A leucine flanked by an arginine and a glutamate, a hydrophobic side chain between opposite charges, stood out on one helix of the target, a DUF4136 domain-containing protein from Alphaproteobacteria.

Target sequence: MIQKRLSLKPLLIIATAMVLSACTNTFRSDVATFHTLAPAKGEHVSIIPMDEAKRDSLEYRQYAAILGNHLRLEGYEQAGEGKPDLVVGFDVSINDGREKLSTRPSLNGPGFHGNLYWRHYWYHGYFWGAHDPFLEKTEIVARTVYNMTLTLEVRTPTGELLFEGRAETETRKKAIPEVVPLLAEALFTEFPGESGVTRRVKIDLDDTGR

The starting design was a helical minibinder of 77 residues that could not be placed on the target with confidence.

Starting sequence: SDENAAQMLQIITVRHKNLIRFAQEQGFGDEAARFEAEFAPLLGQALGTDDPARREELIDELEALVRRVKRFVLANQ

The predicted pose of the binder on its target:
Amino acid sequence: MIQKRLSLKPLLIIATAMVLSACTNTFRSDVATFHTLAPAKGEHVSIIPMDEAKRDSLEYRQYAAILGNHLRLEGYEQAGEGKPDLVVGFDVSINDGREKLSTRPSLNGPGFHGNLYWRHYWYHGYFWGAHDPFLEKTEIVARTVYNMTLTLEVRTPTGELLFEGRAETETRKKAIPEVVPLLAEALFTEFPGESGVTRRVKIDLDDTGR
Amino acid sequence: SDENAAQMLQIITVRHKNLIRFAQEQGFGDEAARFEAEFAPLLGQALGTDDPARREELIDELEALVRRVKRFVLANQ
Repeated sequence: MIQKRLSLKPLLIIATAMVLSACTNTFRSDVATFHTLAPAKGEHVSIIPMDEAKRDSLEYRQYAAILGNHLRLEGYEQAGEGKPDLVVGFDVSINDGREKLSTRPSLNGPGFHGNLYWRHYWYHGYFWGAHDPFLEKTEIVARTVYNMTLTLEVRTPTGELLFEGRAETETRKKAIPEVVPLLAEALFTEFPGESGVTRRVKIDLDDTGR
Repeated sequence: SDENAAQMLQIITVRHKNLIRFAQEQGFGDEAARFEAEFAPLLGQALGTDDPARREELIDELEALVRRVKRFVLANQ
């Protein structure tokens, strides 16, 4: 069984780790881009954090490497020690969280009992009442959710902005390192893309194993 | 390194699959099948080689193929 275990153990392990950071097997991100960037023609790029405090961060170096691999696929080259043709700035942020309200059936909810009350009420009239089953069947649940955002800017060495884009996702976990690869994939699904468009990107994590 | 090459191959694979899905949804199933037939053996060779220079060469070929698929999809929207 050559392809069983898929002979792709490293990729399977990476994909498995990414699934553990996603809710089901689908990752969703909203992506917005604005740009005047022409398709790549082998320009040499440098990739740096926008926040100067992160310049020495080993974590942000990993994020830069992930972004570099995506840019290479688009046709860019790493500048190395030479002068870059373009400077790519990035930032990763997560907000403080907000409560998201939803409703769910109560355990005291009359779902199955609601059918019995309706037949009883209809059959016996008002004498057996008069219960309003909907008053007890709903409860409001609050969950804290966070928005995680990957921001990317492409500039000339003199500072002219050619591309600005962001990919953001809603998450119940603060697992930034596990989510960044997915945000990067979403941002680069169509790069540089149509300027001024916001789109919802879905990545099927079960379907990415190879 | 081997981990960077694995990461790059994962990115290439996901991008290719998304482009193929888009081509299929636009009614270009036959063309998508031809692109898949070119992609699969190159990916298999890239995953199977222990030679870093050969792997990088195969990664370059896979990148070029993905760019060809992207150009096809964009030209036929």

Every structure and outcome here was computed, so effects on binding are at best plausible estimates, not measurements. Each mutant introduced one or two swaps into the template, meaning the best design up to that point. Swaps always refer to binder positions.

## Mutant 1: R15P+R67P

R15P+R67P came out behind the starting design in the prediction. Neither design had a dependable pose, so contacts could not explain the result. Proline lacks the backbone hydrogen needed for helical hydrogen bonding, and these swaps may have distorted the binder's helices 1 and 3.

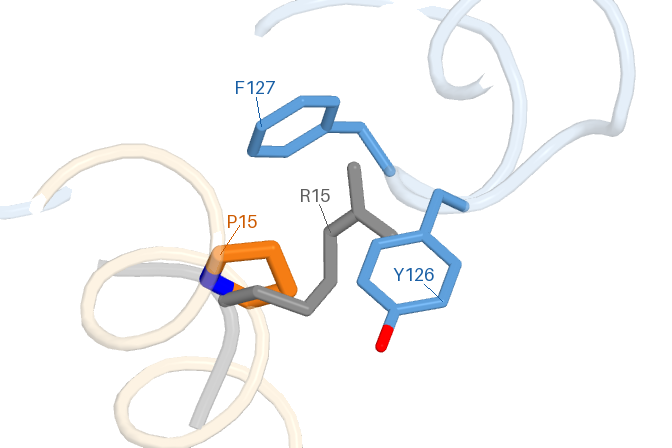
R15P near target Y126 and F127, with the old binder laid onto the new pose, the old side chain gray, the new one orange and target residues blue. Here and below, any dashes link polar atoms that lie close in one sampled model; only those that persist from model to model count as bonds in the text.

## Mutant 2: I11L+E63M

I11L+E63M was predicted to improve binding greatly and became the template. A defined interface emerged: L11 on helix 1 lay against target N69, H70 and L73, while M63 on helix 3 met target R72 and L73. Replacing a charged glutamate with methionine plausibly helped bury the target's leucine, although neither swap was tested alone.

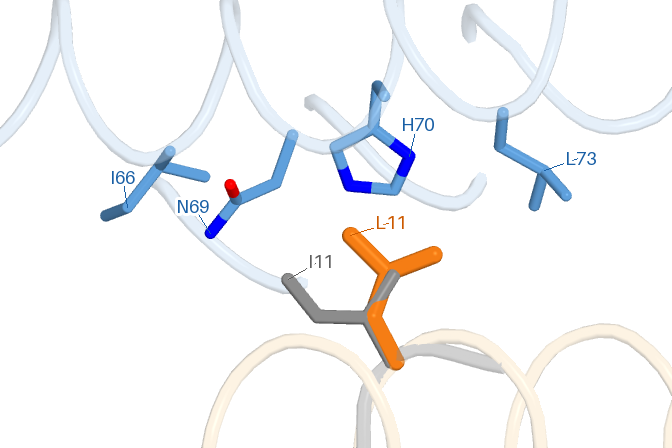
I11L beside target I66, N69, H70 and L73, with the old binder laid onto the new pose.

## Mutant 3: R21G+Q26M

The prediction put R21G+Q26M behind the template. On helix 1, R21 had hydrogen-bonded to the backbone of target K202, whereas glycine made no lasting contact. Position 26 engaged the target in neither form. The lost bond and glycine's low helix propensity were both possible causes.

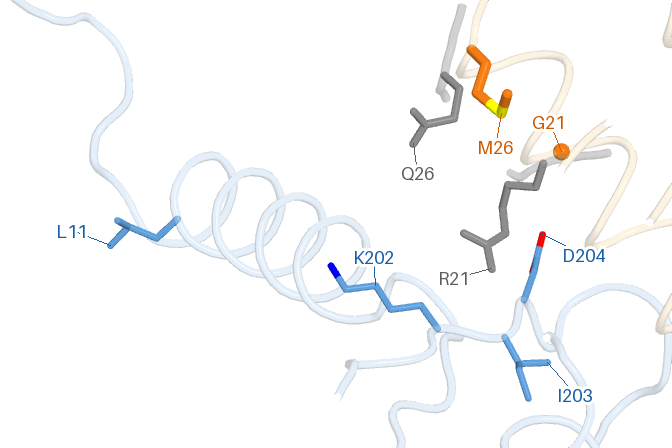
R21G+Q26M with the target's L11, K202, I203 and D204.

## Mutant 4: L11T+R67D

L11T+R67D was predicted to impair binding severely. The smaller threonine still touched target N69 and H70 but no longer L73. Aspartate lost the hydrogen bonds that R67 had donated to the backbone of target R72 and L73. Farther along helix 3, binder K70 and L74 parted from target E190, suggesting that the disturbance had spread.

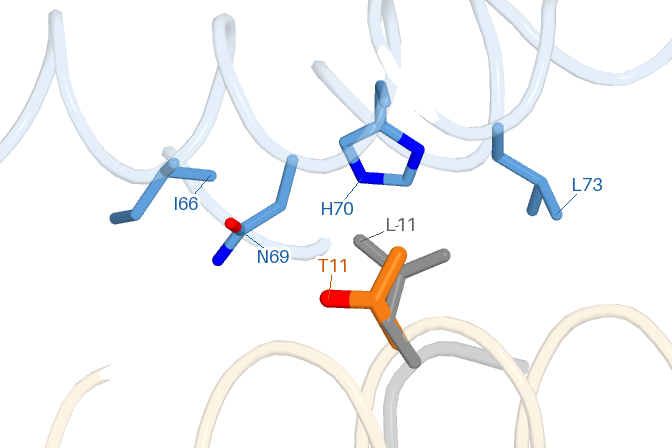
L11T beside target I66, N69, H70 and L73.

## Mutant 5: I59R+K70R

I59R+K70R came out far behind in the prediction. I59 had only grazed target R72, while K70 had paired with target E74, rested against E190 and hydrogen-bonded to the backbone of F188 and F191. In a different pose, R59 formed a salt bridge with target E190, and R70 engaged target H70, L73 and E74. Position 70 thus kept its charge but lost its bonds to F188 and F191, which may have mattered more than the new contacts.

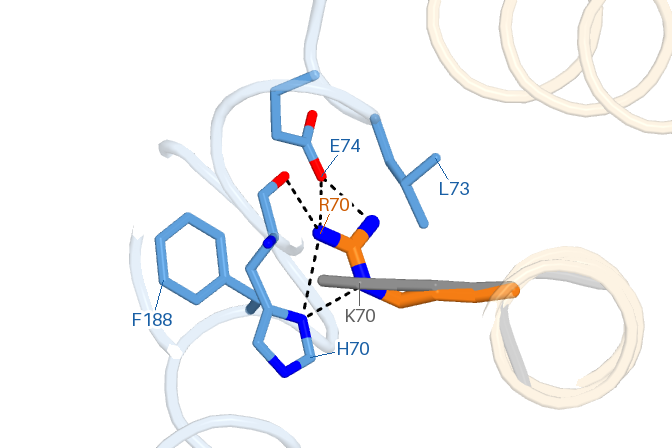
K70R with target H70, L73, E74 and F188, the old binder overlaid on the new pose.

## Mutant 6: R67K+K70Y

Binding was predicted to be greatly impaired by R67K+K70Y. Neither new side chain held on to the target, so the backbone hydrogen bonds from both positions disappeared, along with the salt bridge to target E74. The pose shifted and binder L11 left target L73. A new bond from the backbone of binder N4 to target N69 apparently offered little compensation.

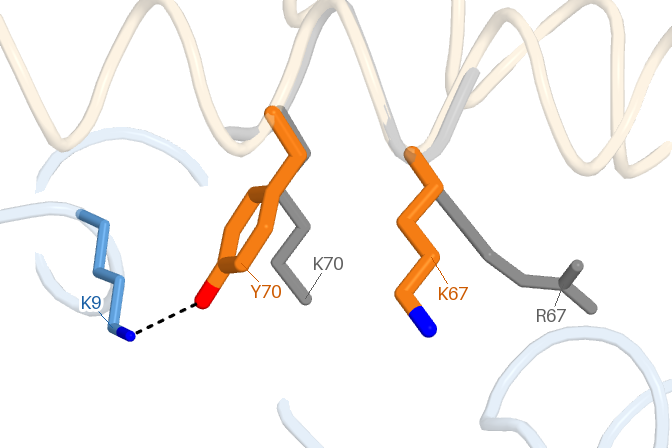
R67K+K70Y with target K9, the old binder overlaid on the new pose.

## Mutant 7: L11H+R21E

L11H+R21E fell far behind the template in the prediction. No reliable pose remained, so the new contacts were unknown. A polar histidine may have fitted poorly where leucine had covered target L73, and glutamate could not donate arginine's hydrogen bond to the backbone of target K202.

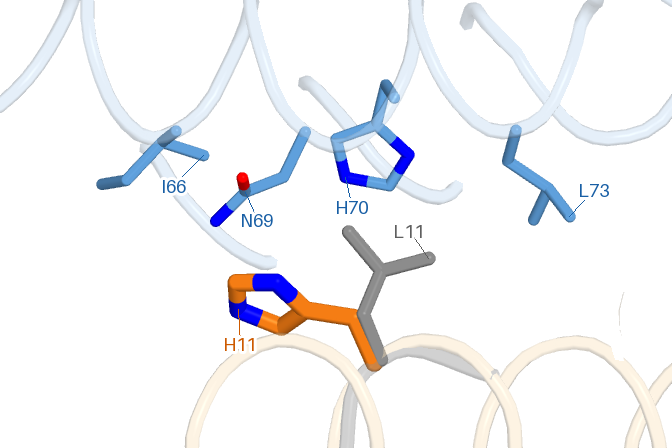
L11H laid onto the earlier pose, beside target I66, N69, H70 and L73.

## Mutant 8: L11A+M63Q

L11A+M63Q was predicted to impair binding sharply. Both old side chains had leaned on target L73. The binder now sat differently, with A11 just brushing target P39 and Q63 just brushing target E190. Shrinking one hydrophobic group and making the other polar probably removed packing that had held the pose.

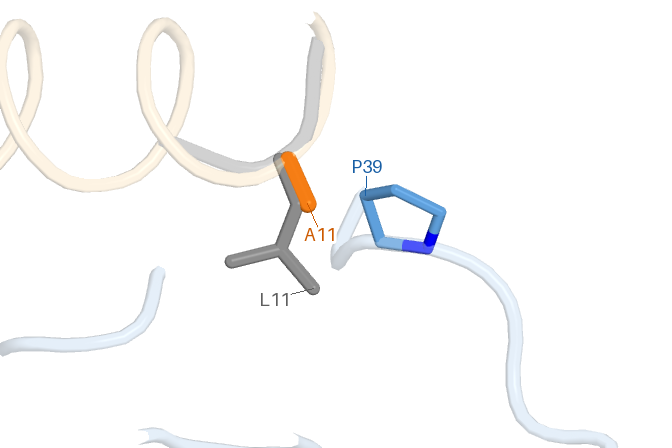
L11A near target P39, with the old binder laid onto the new pose.

## Mutant 9: L11I+K17N

L11I+K17N came out about level in the prediction, and the template was retained. Isoleucine touched target N69 and H70 but not L73, while asparagine lay against target D207 as lysine had. New contacts from binder N4 to target N69, and from binder Q7 to target I66 and N69, may have offset the loss. Isoleucine's tolerance here hinted that E63M had contributed much of the gain in mutant 2.

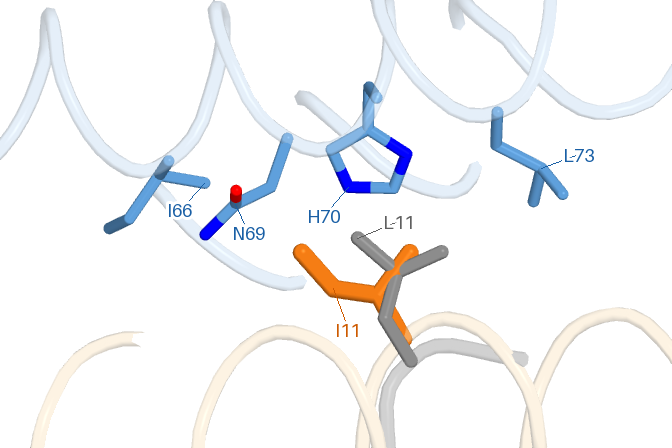
L11I beside target I66, N69, H70 and L73.

## Mutant 10: N18I

N18I was predicted to improve binding and was carried forward. On helix 1, asparagine had only skimmed target E185, T189, K202 and I203. Isoleucine settled against E185 and I203, and binder R21 gained a salt bridge with target D204. This lone swap earned the credit, probably because its hydrophobic side chain suited I203 and the carbon stem of E185.

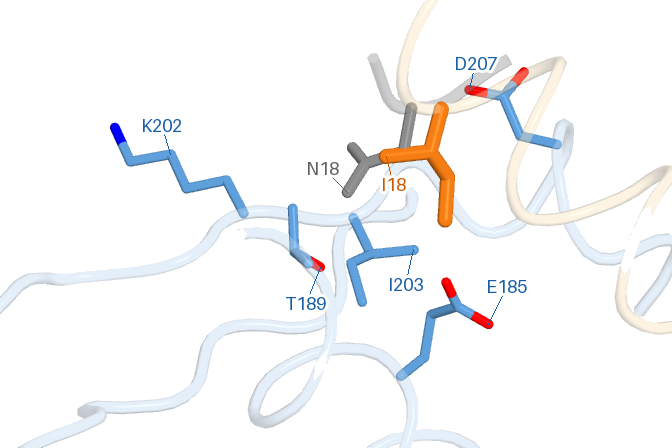
N18I among target E185, T189, K202, I203 and D207.

## Mutant 11: I18R+V66I

The prediction placed I18R+V66I far behind the new template. I18 had rested on target E185 and I203, and V66 on target L73, but the mutant had no trustworthy pose. A long, charged arginine may have spoiled the packing at position 18, or isoleucine's extra carbon may have crowded L73.

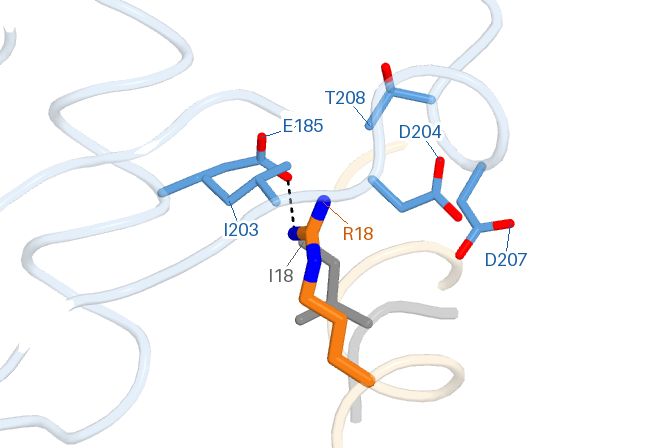
I18R with target E185, I203, D204, D207 and T208.

## Mutant 12: K17N+F22Y

K17N+F22Y came out ahead in the prediction and became the template. N17 kept lysine's contact with target D207 and added a hydrogen bond to its backbone. F22 had lain against target T189, whereas tyrosine, with its added hydroxyl, bonded to the backbone of target K202. Binder E25 also gained a salt bridge with K202. These polar links plausibly secured helix 1, though each swap's share remained unknown.

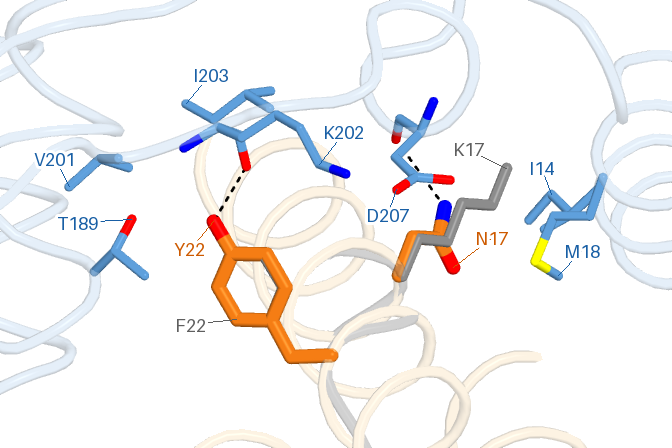
K17N+F22Y with target T189, V201, K202, I203 and D207, the old binder overlaid on the new pose.

## Mutant 13: L11Q+R15Y

L11Q+R15Y was predicted to impair binding heavily, and the binder could no longer be placed with confidence. R15 had formed salt bridges with target E74 and E185, hydrogen-bonded to H70 and the F188 backbone, and lain against L73 and F188. Uncharged tyrosine was unlikely to reproduce that network, while glutamine put a polar group where L11 had met target L73.

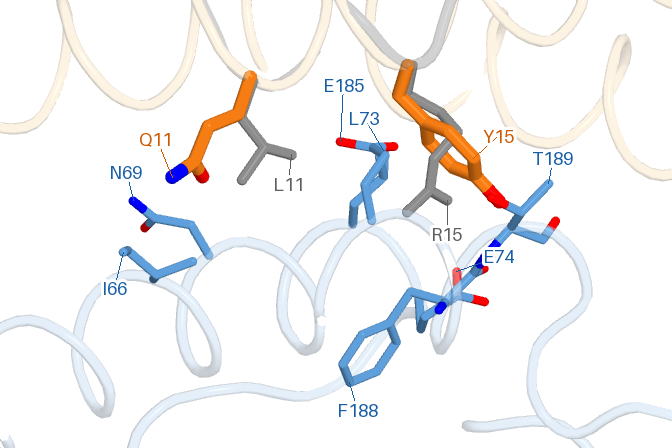
L11Q+R15Y laid onto the earlier pose, with target N69, L73, E74, E185 and F188.

## Mutant 14: R21K+L43K

R21K+L43K left predicted binding essentially unchanged and was not adopted. Lysine preserved the salt bridges of R21 with target D204 and D207, suggesting that either positive side chain could serve. Position 43, on helix 2, made no stable target contact before or after.

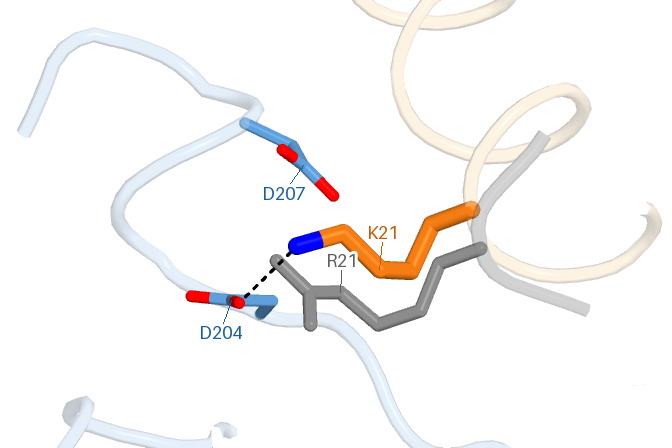
R21K beside target D204 and D207.

## Mutant 15: K70I

K70I alone came out far behind in the prediction. Isoleucine lost all of lysine's links to target E74, F188, E190 and F191. The pose shifted, separating binder R15 from target H70 and binder I18 from target I203. Together with the arginine and tyrosine mutants, this suggested a need for lysine's particular reach and compact charged tip.

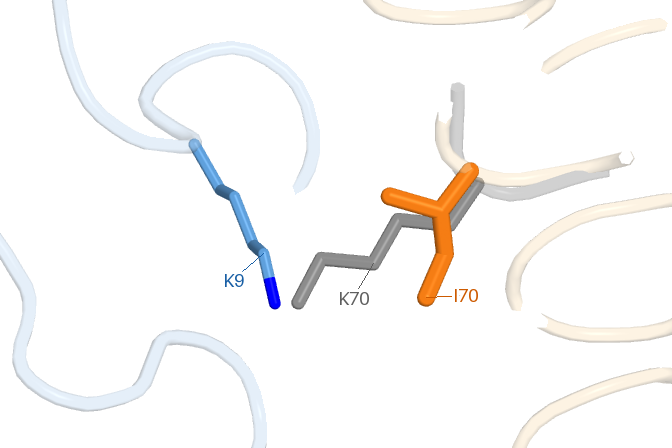
K70I with target K9, the old binder overlaid on the new pose.

## Mutant 16: R21Y

R21Y was predicted to impair binding. Tyrosine gave up the salt bridges to target D204 and D207 and scarcely reached the latter. As the binder moved, its N17 and Y22 lost their hydrogen bonds to the target backbone. Since lysine had been tolerated, the missing positive charge was a likely cause.

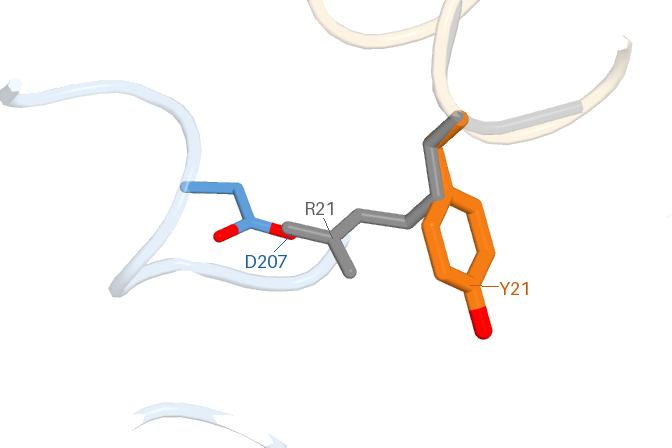
R21Y near target D207, with the old binder laid onto the new pose.

## Mutant 17: L11N+R15K

L11N+R15K finished far behind in the prediction. In a different pose, N11 had left the target's L73 helix and only grazed its P39. K15 still paired with target E74 and bonded to the F191 backbone, but lacked arginine's links to H70, E185 and F188. Charge alone may have been insufficient at position 15, although the polar swap at 11 could also have explained the result.

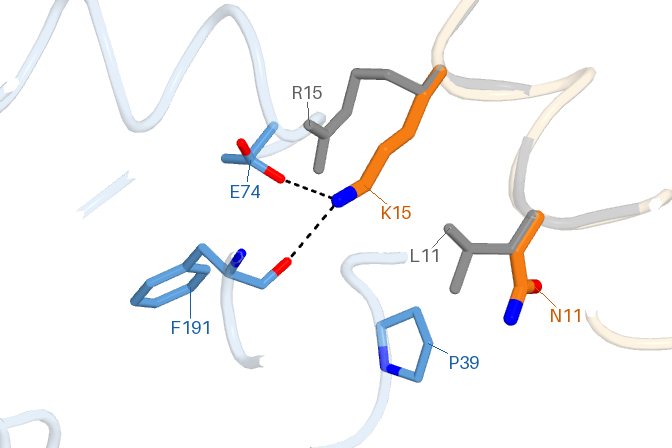
L11N+R15K with target P39, E74 and F191, the old binder overlaid on the new pose.

## Mutant 18: M8Y+N17K

M8Y+N17K was predicted to impair binding greatly and yielded no dependable pose. On helix 1, flexible M8 had fitted against target N69, R72 and L73, where a rigid ring may have clashed. N17 had bonded to the backbone of target D207, but earlier templates had docked with lysine there, so suspicion fell mainly, without proof, on M8Y.

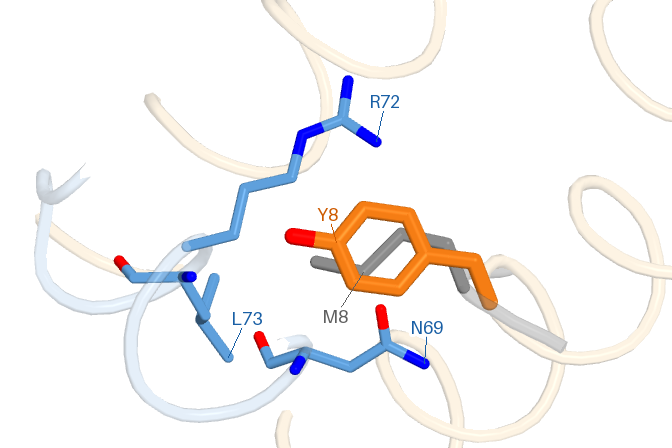
M8Y laid onto the earlier pose, beside target N69, R72 and L73.

## The final design

The best design was mutant 12, which carried I11L+K17N+N18I+F22Y+E63M relative to the start. It came out far ahead of the starting design in the prediction, with a confidently modelled interface formed mainly by helices 1 and 3.

Final sequence: SDENAAQMLQLITVRHNILIRYAQEQGFGDEAARFEAEFAPLLGQALGTDDPARREELIDELMALVRRVKRFVLANQ

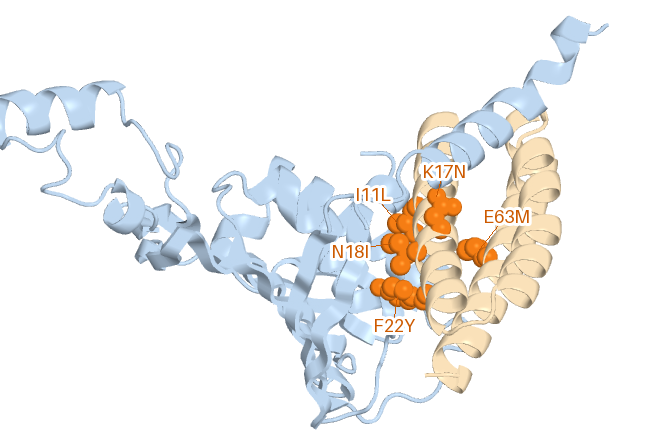
The whole final complex, with the target pale blue, the binder pale orange and side chains that differ from the start as orange spheres.

## What the target wanted from a binder

The predictions favored hydrophobic, nonaromatic side chains around target L73, supplied by binder M8, L11, M63 and V66, with isoleucine apparently tolerated at 11. Binder I18 provided a second hydrophobic contact, against target I203.

They also favored positive side chains that could donate hydrogen bonds to the target backbone. Binder R15 and K70 linked target E74 to the backbone around F188, while binder R67 reached the backbone of target R72 and L73. The evidence was clearest for lysine at 70, which was replaced on its own.

Near the target's C-terminus, the preferred arrangement was arginine or lysine at binder position 21, facing target D204 and D207, with binder N17 and Y22 bonding to the neighboring backbone. Binder E25 paired with target K202, and binder E56 and D60 with target R72, though these acidic positions were never varied.

The predictions argued against losing lysine at 70 or positive charge at 21. On the less direct evidence of paired swaps, they also disfavored replacing R15 or R67, small or polar residues at 11, a polar residue at 63, arginine at 18, an aromatic ring at 8, and proline or glycine within the contacting helices.